# Designing a minibinder against an Ogr/Delta-type zinc finger protein

The target is a bacterial zinc finger Ogr/Delta-type domain-containing protein.

Target sequence: MTKEESANCPHCGEQMLKWQPPPQNTWSEPFQYVCFNDDCSYYVEGWDYMEKTRKSKTSYRCRLNPRNNICDPIPVWTKHDLKDGIIE

Starting binder: SLQMELDKYKDKLNRQIVEIIMAKLPGASKDTIESMINFTKSFLSEAKSKDQKKGYRLLIRILERAKNN

Predicted starting complex, target first:
């Protein structure tokens, strides 16, 4: 791991972690950055947003693609979801 | 199989979302699967093409079978 490869979450400012997509995936990059701060406003507010707008007990975390630096939401159903993919 | 049929439509869908759901499905609780169904229904309601609608319906059928097993 290098110090120059870290990225900070645009919503909470905390350091995002390198994260490996699931096995046998079709994603183009070997890793993404994901914000795993359980207190991140994006994640915390996502629960109510998804319930209100989609009637789904779902939230999301910020996921940054290092190839183009675009952040997209990645869905979670518990605070533990995706953490098995952390590779840092 | 339903998964093989779904694979035919993945390029028309949000492929990353489909893959995240399918990777989390083994061992997911019934409550989580129900949430996945409702989440997928929101994509279905916004889908514009026949292929997108068919793909999301297939995903919902996979999830419903998993919830009942």
């Amino acid at each position: 791991m290098t110090k120059e490869e870290s990225a900070n979450c645009p919503h909470c400012g905390e350091q995002m972690l390198k994260w490996q997509p699931p096995p046998q995936n079709t994603w183009s990059e070997p890793f993404q950055y994901v914000c795993f701060n359980d207190d991140c406003s994006y994640y915390v507010e996502g629960w109510d947003y998804m319930e209100k707008t989609r009637k789904s007990k779902t939230s999301y975390r910020c996921r940054l693609n290092p190839r183009n630096n675009i952040c997209d939401p990645i869905p979670v159903w518990t605070k533990h979801d995706l953490k098995d993919g952390i590779i840092e | 199989s339903l998964q093989m049929e779904l694979d035919k439509y993945k390029d028309k869908l949000n492929r990353q979302i489909v893959e995240i759901i399918m990777a989390k499905l083994p061992g997911a609780s019934k409550d989580t699967i129900e949430s996945m169904i409702n989440f997928t229904k929101s994509f279905l309601s916004e889908a514009k093409s026949k292929d997108q609608k068919k793909g999301y319906r297939l995903l919902i059928r996979i999830l419903e079978r998993a919830k009942n097993n």

All structures and binding effects below are computed predictions, not experimental measurements.

## Round 1: S42T and E46T

With S42T and E46T in the binder's third helix, computed binding goes down sharply. In the starting design, S42 rests against the target's R54, and E46 forms a salt bridge with it. Threonine at 46 gives up that charge pairing, while threonine at 42 adds a branch near the backbone. Either could matter, but the variant has no reliable pose to inspect. The starting design remains the incumbent, the best design so far.

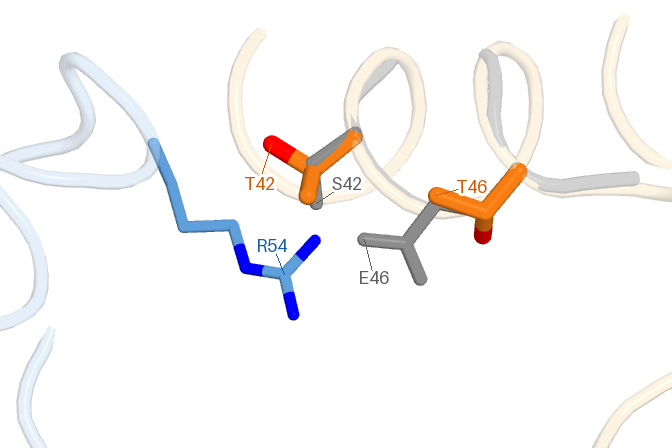
S42T and E46T beside target R54, overlaid on the earlier pose, with old side chains gray, new ones orange and target residues blue. These views use one predicted model apiece and draw its polar contacts as dashes; the text follows the consensus of the predictions, so the two can differ.

## Round 2: Q16L and I20V

Q16L and I20V, both in the second helix, are expected to reduce affinity. Leucine at 16 keeps the contact with target W27 and reaches I74, but cannot make glutamine's hydrogen bond to R63. The shorter valine at 20 still touches target I74, W77 and L82 while losing W19, P22 and W27. Both losses plausibly contribute, and the pair is dropped.

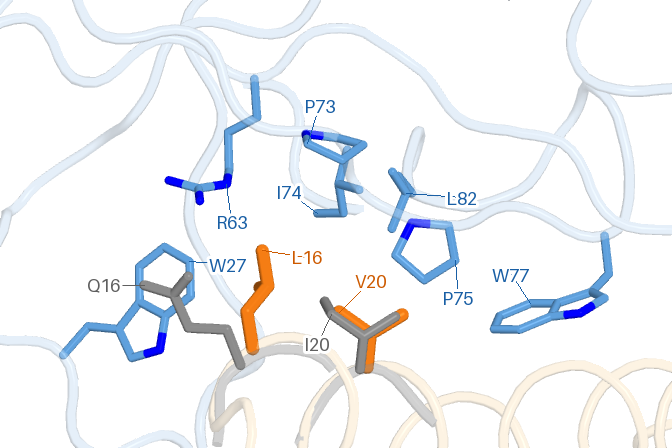
Q16L and I20V among target W27, R63, I74, W77 and L82.

## Round 3: E19Y and I21L

The variant carrying E19Y and I21L is predicted to bind far worse and cannot be placed with confidence. In the incumbent, E19 hydrogen-bonds to target T26 and W27, and I21 lies against target W77. A bulky tyrosine may crowd the T26 loop, or leucine may fit the tryptophan poorly. Neither substitution is kept.

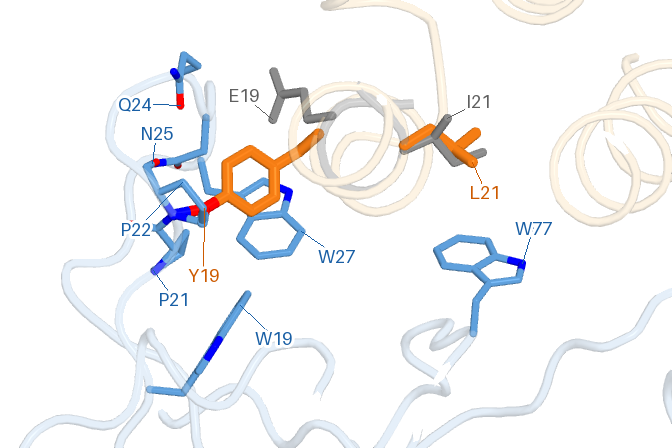
E19Y and I21L with target P22, N25, W27 and W77.

## Round 4: R15A and I20L

R15A with I20L leaves computed binding about level. Alanine gives up R15's hydrogen bond to target T26 and only grazes that residue. Leucine at 20 retains target W19, P22, W27 and I74, trading W77 and L82 for P75. Binder Q16 also loses its bond to target R63. These hydrogen bonds seem dispensable here, unless the new packing offsets their loss. The incumbent stands.

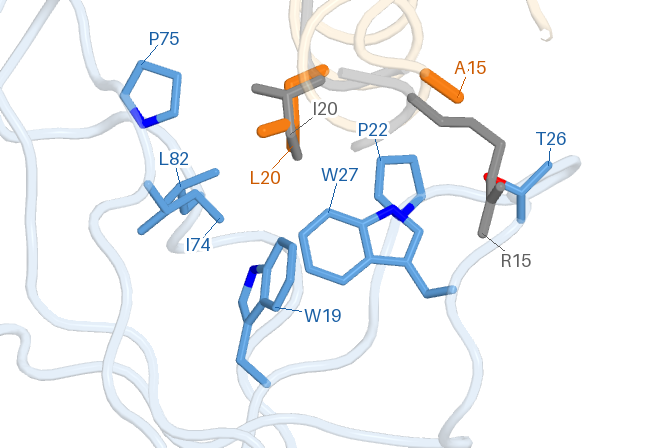
R15A and I20L near target W19, P22, T26, W27, I74 and P75.

## Round 5: A23Q and F39M

For A23Q and F39M, the predicted effect is negative. Glutamine at 23 touches target P22, as alanine did. In the third helix, F39 sits against target M50, T58, P75 and W77, whereas methionine reaches only M50 and W77, suggesting that a flat ring fills this site better. Elsewhere, binder K24 gains contact with target W77, and binder R15 loses its bond to T26. The pair is set aside.

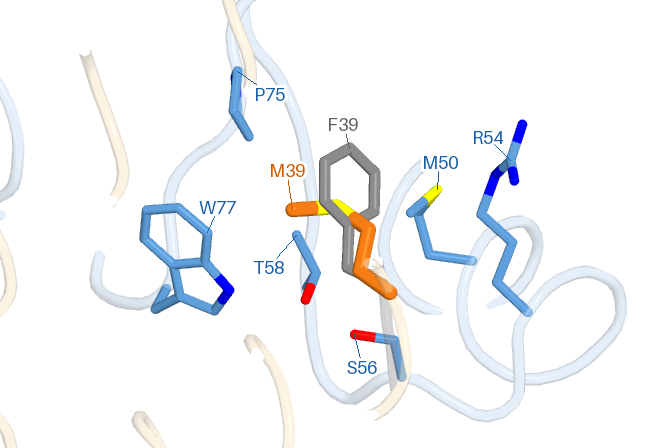
F39M with target M50, T58, P75 and W77.

## Round 6: N38G and S45K

Computed binding falls steeply with N38G and S45K, and no dependable pose emerges. Binder N38 hydrogen-bonds to the backbone of target K55 and leans on S56, while binder S45 has no lasting target contact. Glycine removes the bonding side chain and tends to destabilize helices. Lysine might also be repelled by the basic target loop. The incumbent is unchanged.

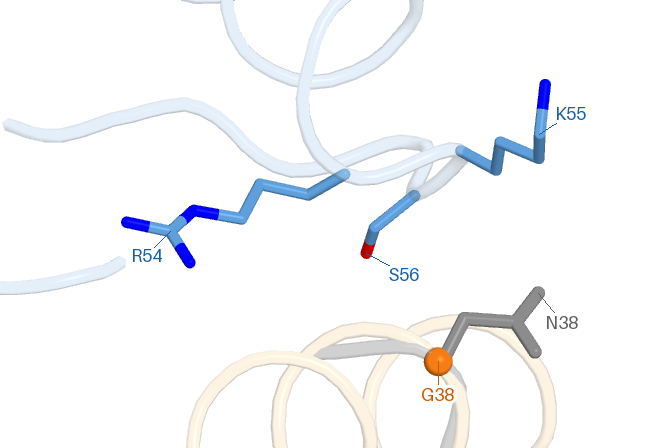
N38G overlaid on the earlier pose, beside target R54, K55 and S56.

## Round 7: K24Q and T32V

The combination of K24Q and T32V is expected to enhance affinity. Glutamine at 24 stays against target D81 but gives up lysine's salt bridge, so that charge pair appears unnecessary. Valine at 32, in the third helix, meets target W77 as threonine did, with a methyl replacing the hydroxyl. That may suit the aromatic surface, though the contacts do not establish the source of the gain. Both substitutions enter the incumbent.

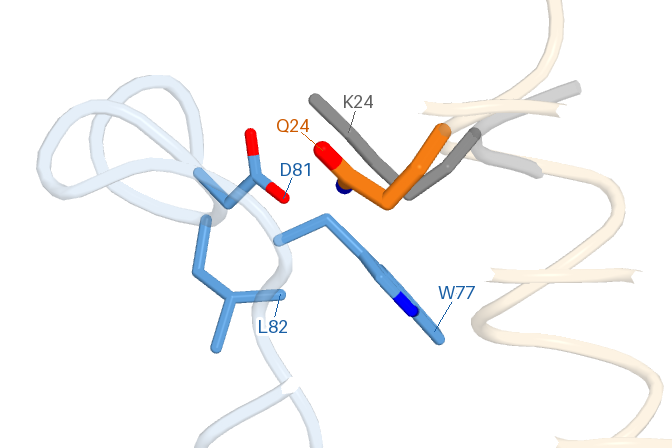
K24Q near target W77, D81 and L82.

## Round 8: R15V and S35Y

R15V plus S35Y scores far below the incumbent in predicted binding. Valine at 15 touches target T26 without hydrogen-bonding to it. Tyrosine at 35 lies against target K57 and W77, but loses serine's hydrogen bonds to S56 and the K57 backbone. Binder N38 also leaves target S56, binder Q24 shifts from D81 to L82, and binder F43 meets R54. Since round 4 tolerated losing R15's bond, disruption of the S56–K57 loop contacts is the likelier cause. Neither change is retained.

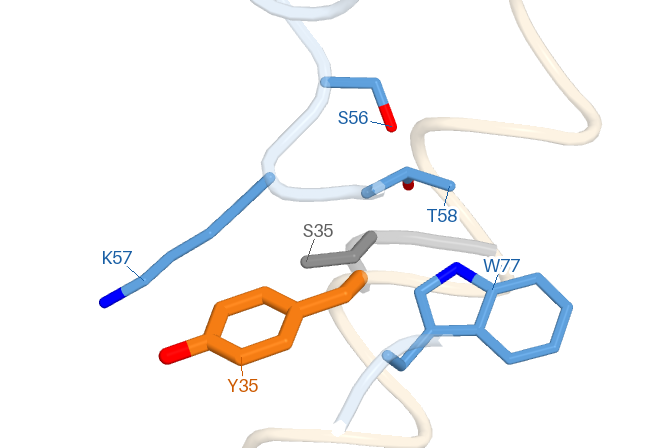
S35Y with target S56, K57, T58 and W77.

## Round 9: I20F and I21V

With I20F and I21V, the predicted effect is strongly negative, and the binder's placement becomes uncertain. The incumbent's I20 nestles among target W19, P22, W27, I74, P75 and L82, where a rigid phenyl ring may not fit. Valine at 21 also offers less surface to target W77. Both isoleucines stay.

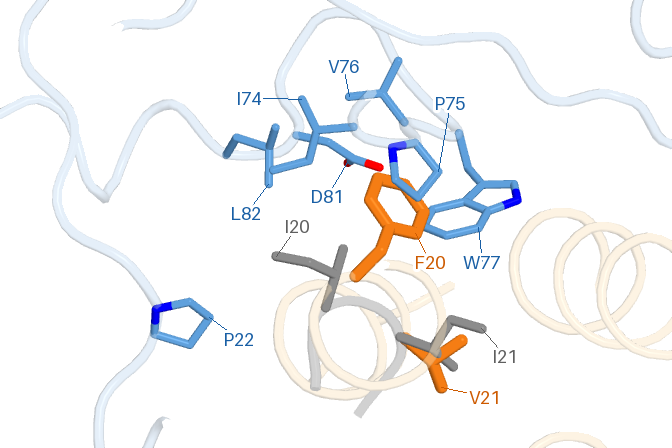
I20F and I21V overlaid on the earlier pose, near target P22, I74, P75, W77 and L82.

## Round 10: S35N and F39Y

Computed binding goes up with S35N and F39Y. Asparagine at 35 preserves the hydrogen bond from the binder's backbone to target S56 and the bond to the K57 backbone. Tyrosine at 39 keeps the ring against target M50, T58, P75 and W77. Binder N38 regains its bond to the K55 backbone, which had lapsed in the incumbent. The pair may seat the third helix better against this loop, and both changes are carried forward.

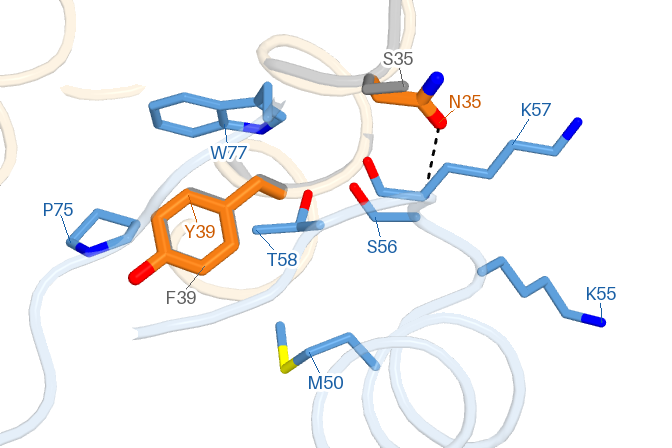
S35N and F39Y with target M50, K55, S56, K57, T58, P75 and W77.

## Round 11: Q16N and V32T

The design with Q16N and V32T is predicted to bind worse. Asparagine, a methylene shorter than glutamine, loses the bond to target R63 and barely reaches R63 or W27. Binder I20 also slips from target W27 toward P75, while threonine at 32 still meets W77. Looser contact around W27 is a possible explanation. The incumbent holds.

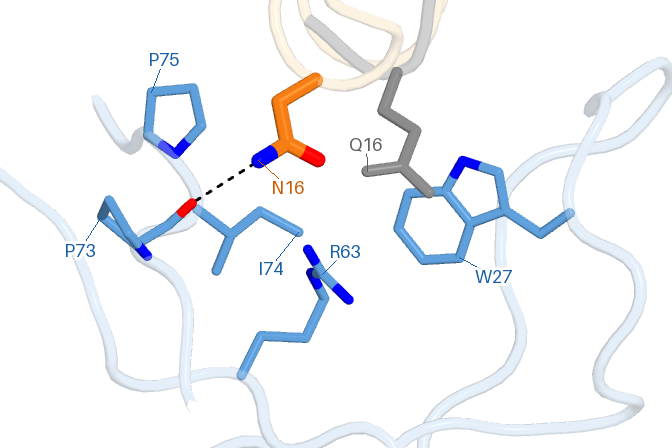
Q16N near target W27, R63 and I74.

## Round 12: I21M and Q24E

I21M together with Q24E is expected to reduce affinity. Methionine keeps the contact with target W77. Glutamate at 24 gains a hydrogen bond to the backbone of target L82, but puts a negative charge beside D81, and the repulsion may outweigh the bond. Binder N38 also loses its bond to target K55. Both substitutions are discarded.

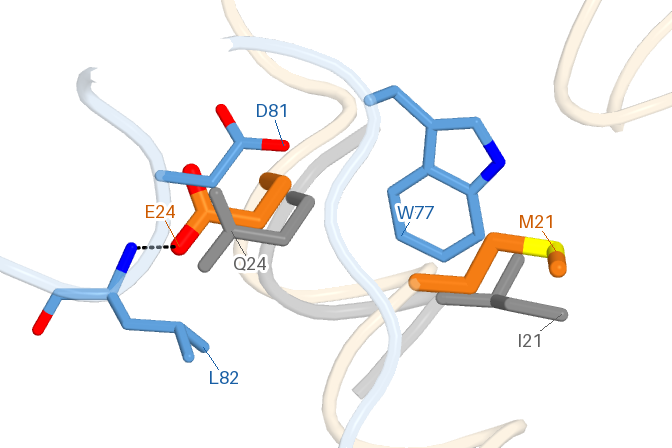
I21M and Q24E beside target W77, D81 and L82.

## Round 13: Q16N and E19A

For Q16N paired with E19A, the predicted effect is positive. Alanine surrenders E19's hydrogen bonds to target T26 and W27 and only brushes the P22–N25 stretch. Asparagine at 16, no longer bonded to target R63, now contacts N25 and W27 and hydrogen-bonds to both the backbone and side chain of T26. Binder I20 trades target W19 and P22 for P75, binder Q24 gains L82, and binder R15 loses its bond to T26.

Asparagine made none of these bonds in round 11, when E19 was present. Removing the glutamate apparently lets it take over the T26 loop. The pair joins the incumbent.

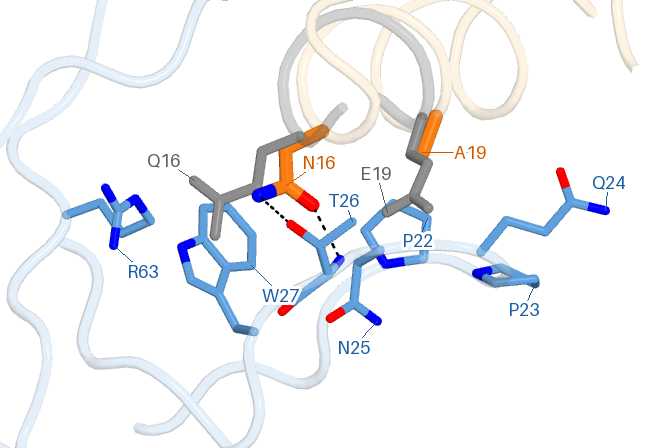
Q16N and E19A with target P22, N25, T26, W27 and R63.

## Round 14: I21E and Y39L

I21E and Y39L send computed binding far down, leaving no trustworthy pose. Glutamate puts a charge where isoleucine covered target W77. Leucine removes the ring that spanned target M50, R54, T58, P75 and W77. Both changes plausibly undermine the packing around W77, and neither is adopted.

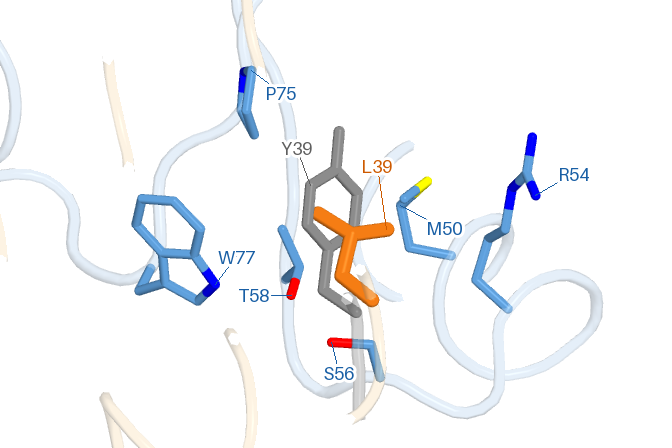
Y39L among target M50, R54, T58, P75 and W77.

## Round 15: R15K and V32T

In predicted binding, R15K with V32T scores below the incumbent. Lysine rests on target T26 as arginine did, and threonine meets W77 as valine did. The contacts do not explain the decline, and the pair is not kept.

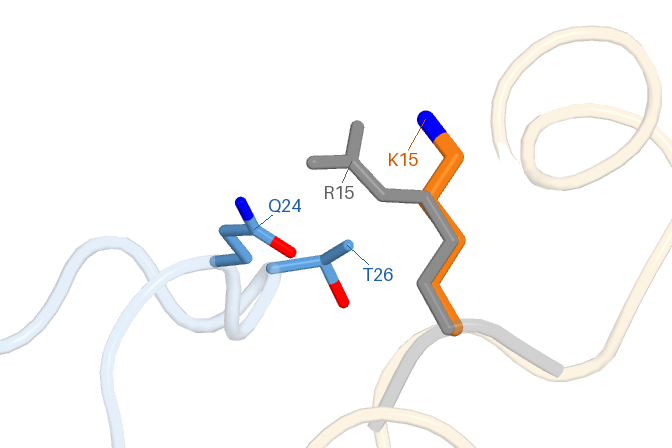
R15K beside target Q24 and T26.

## Round 16: Q3L and V32T

Q3L and V32T make little difference to computed binding. Position 3, in the first helix, has no persistent target contact with either side chain, and threonine at 32 again touches target W77. V32T therefore looks close to neutral here. This points, without proving it, to Q16N, R15K and K24Q as the larger influences in rounds 11, 15 and 7, respectively. The incumbent is retained.

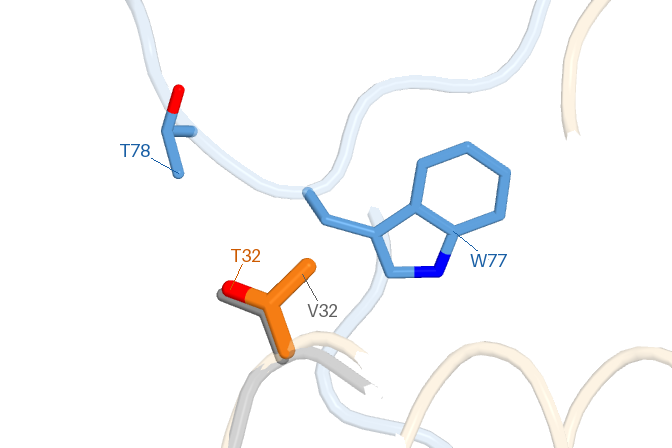
V32T next to target W77 and T78.

## The resulting design

The best design is the one from round 13, carrying Q16N, E19A, K24Q, T32V, S35N and F39Y. It is predicted to bind far better than the start, with a confidently modelled interface.

Final binder: SLQMELDKYKDKLNRNIVAIIMAQLPGASKDVIENMINYTKSFLSEAKSKDQKKGYRLLIRILERAKNN

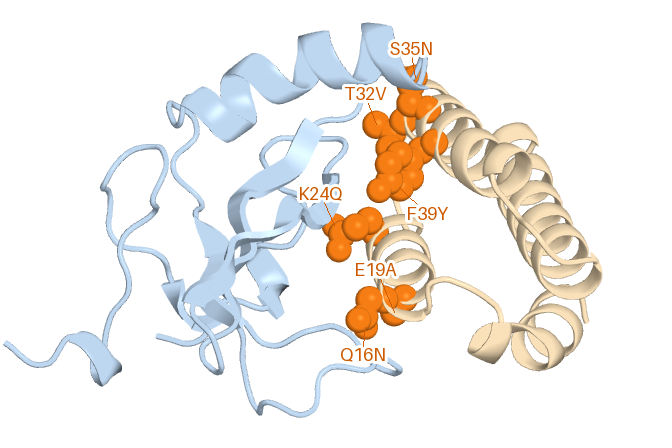
The whole final complex, with the target pale blue, the binder pale orange and the side chains that differ from the start as orange spheres.

## What this target wants

The predictions favor hydrophobic coverage of target I74, P75 and W77 by binder I17, I20, I21, V32, M36 and Y39. Position 39 does best with an aromatic ring, and position 20 with isoleucine or leucine. Every variant replacing I21 scores lower in the predictions, while position 32 appears to accept valine or threonine.

Around this patch, the predictions favor compact polar side chains: binder N35 and N38 for the target's K55–K57 loop, S42 for R54, and N16 for T26, provided it is paired with alanine at 19. Neutral glutamine at binder position 24 suits target D81 and L82, and arginine remains the cautious choice at 15.

The predictions disfavor variants with aromatic bulk at binder positions 19, 20 or 35, glutamate at 21 or 24, glycine at 38, or threonines at both 42 and 46. Because every substitution came with a partner, these individual preferences remain inferences.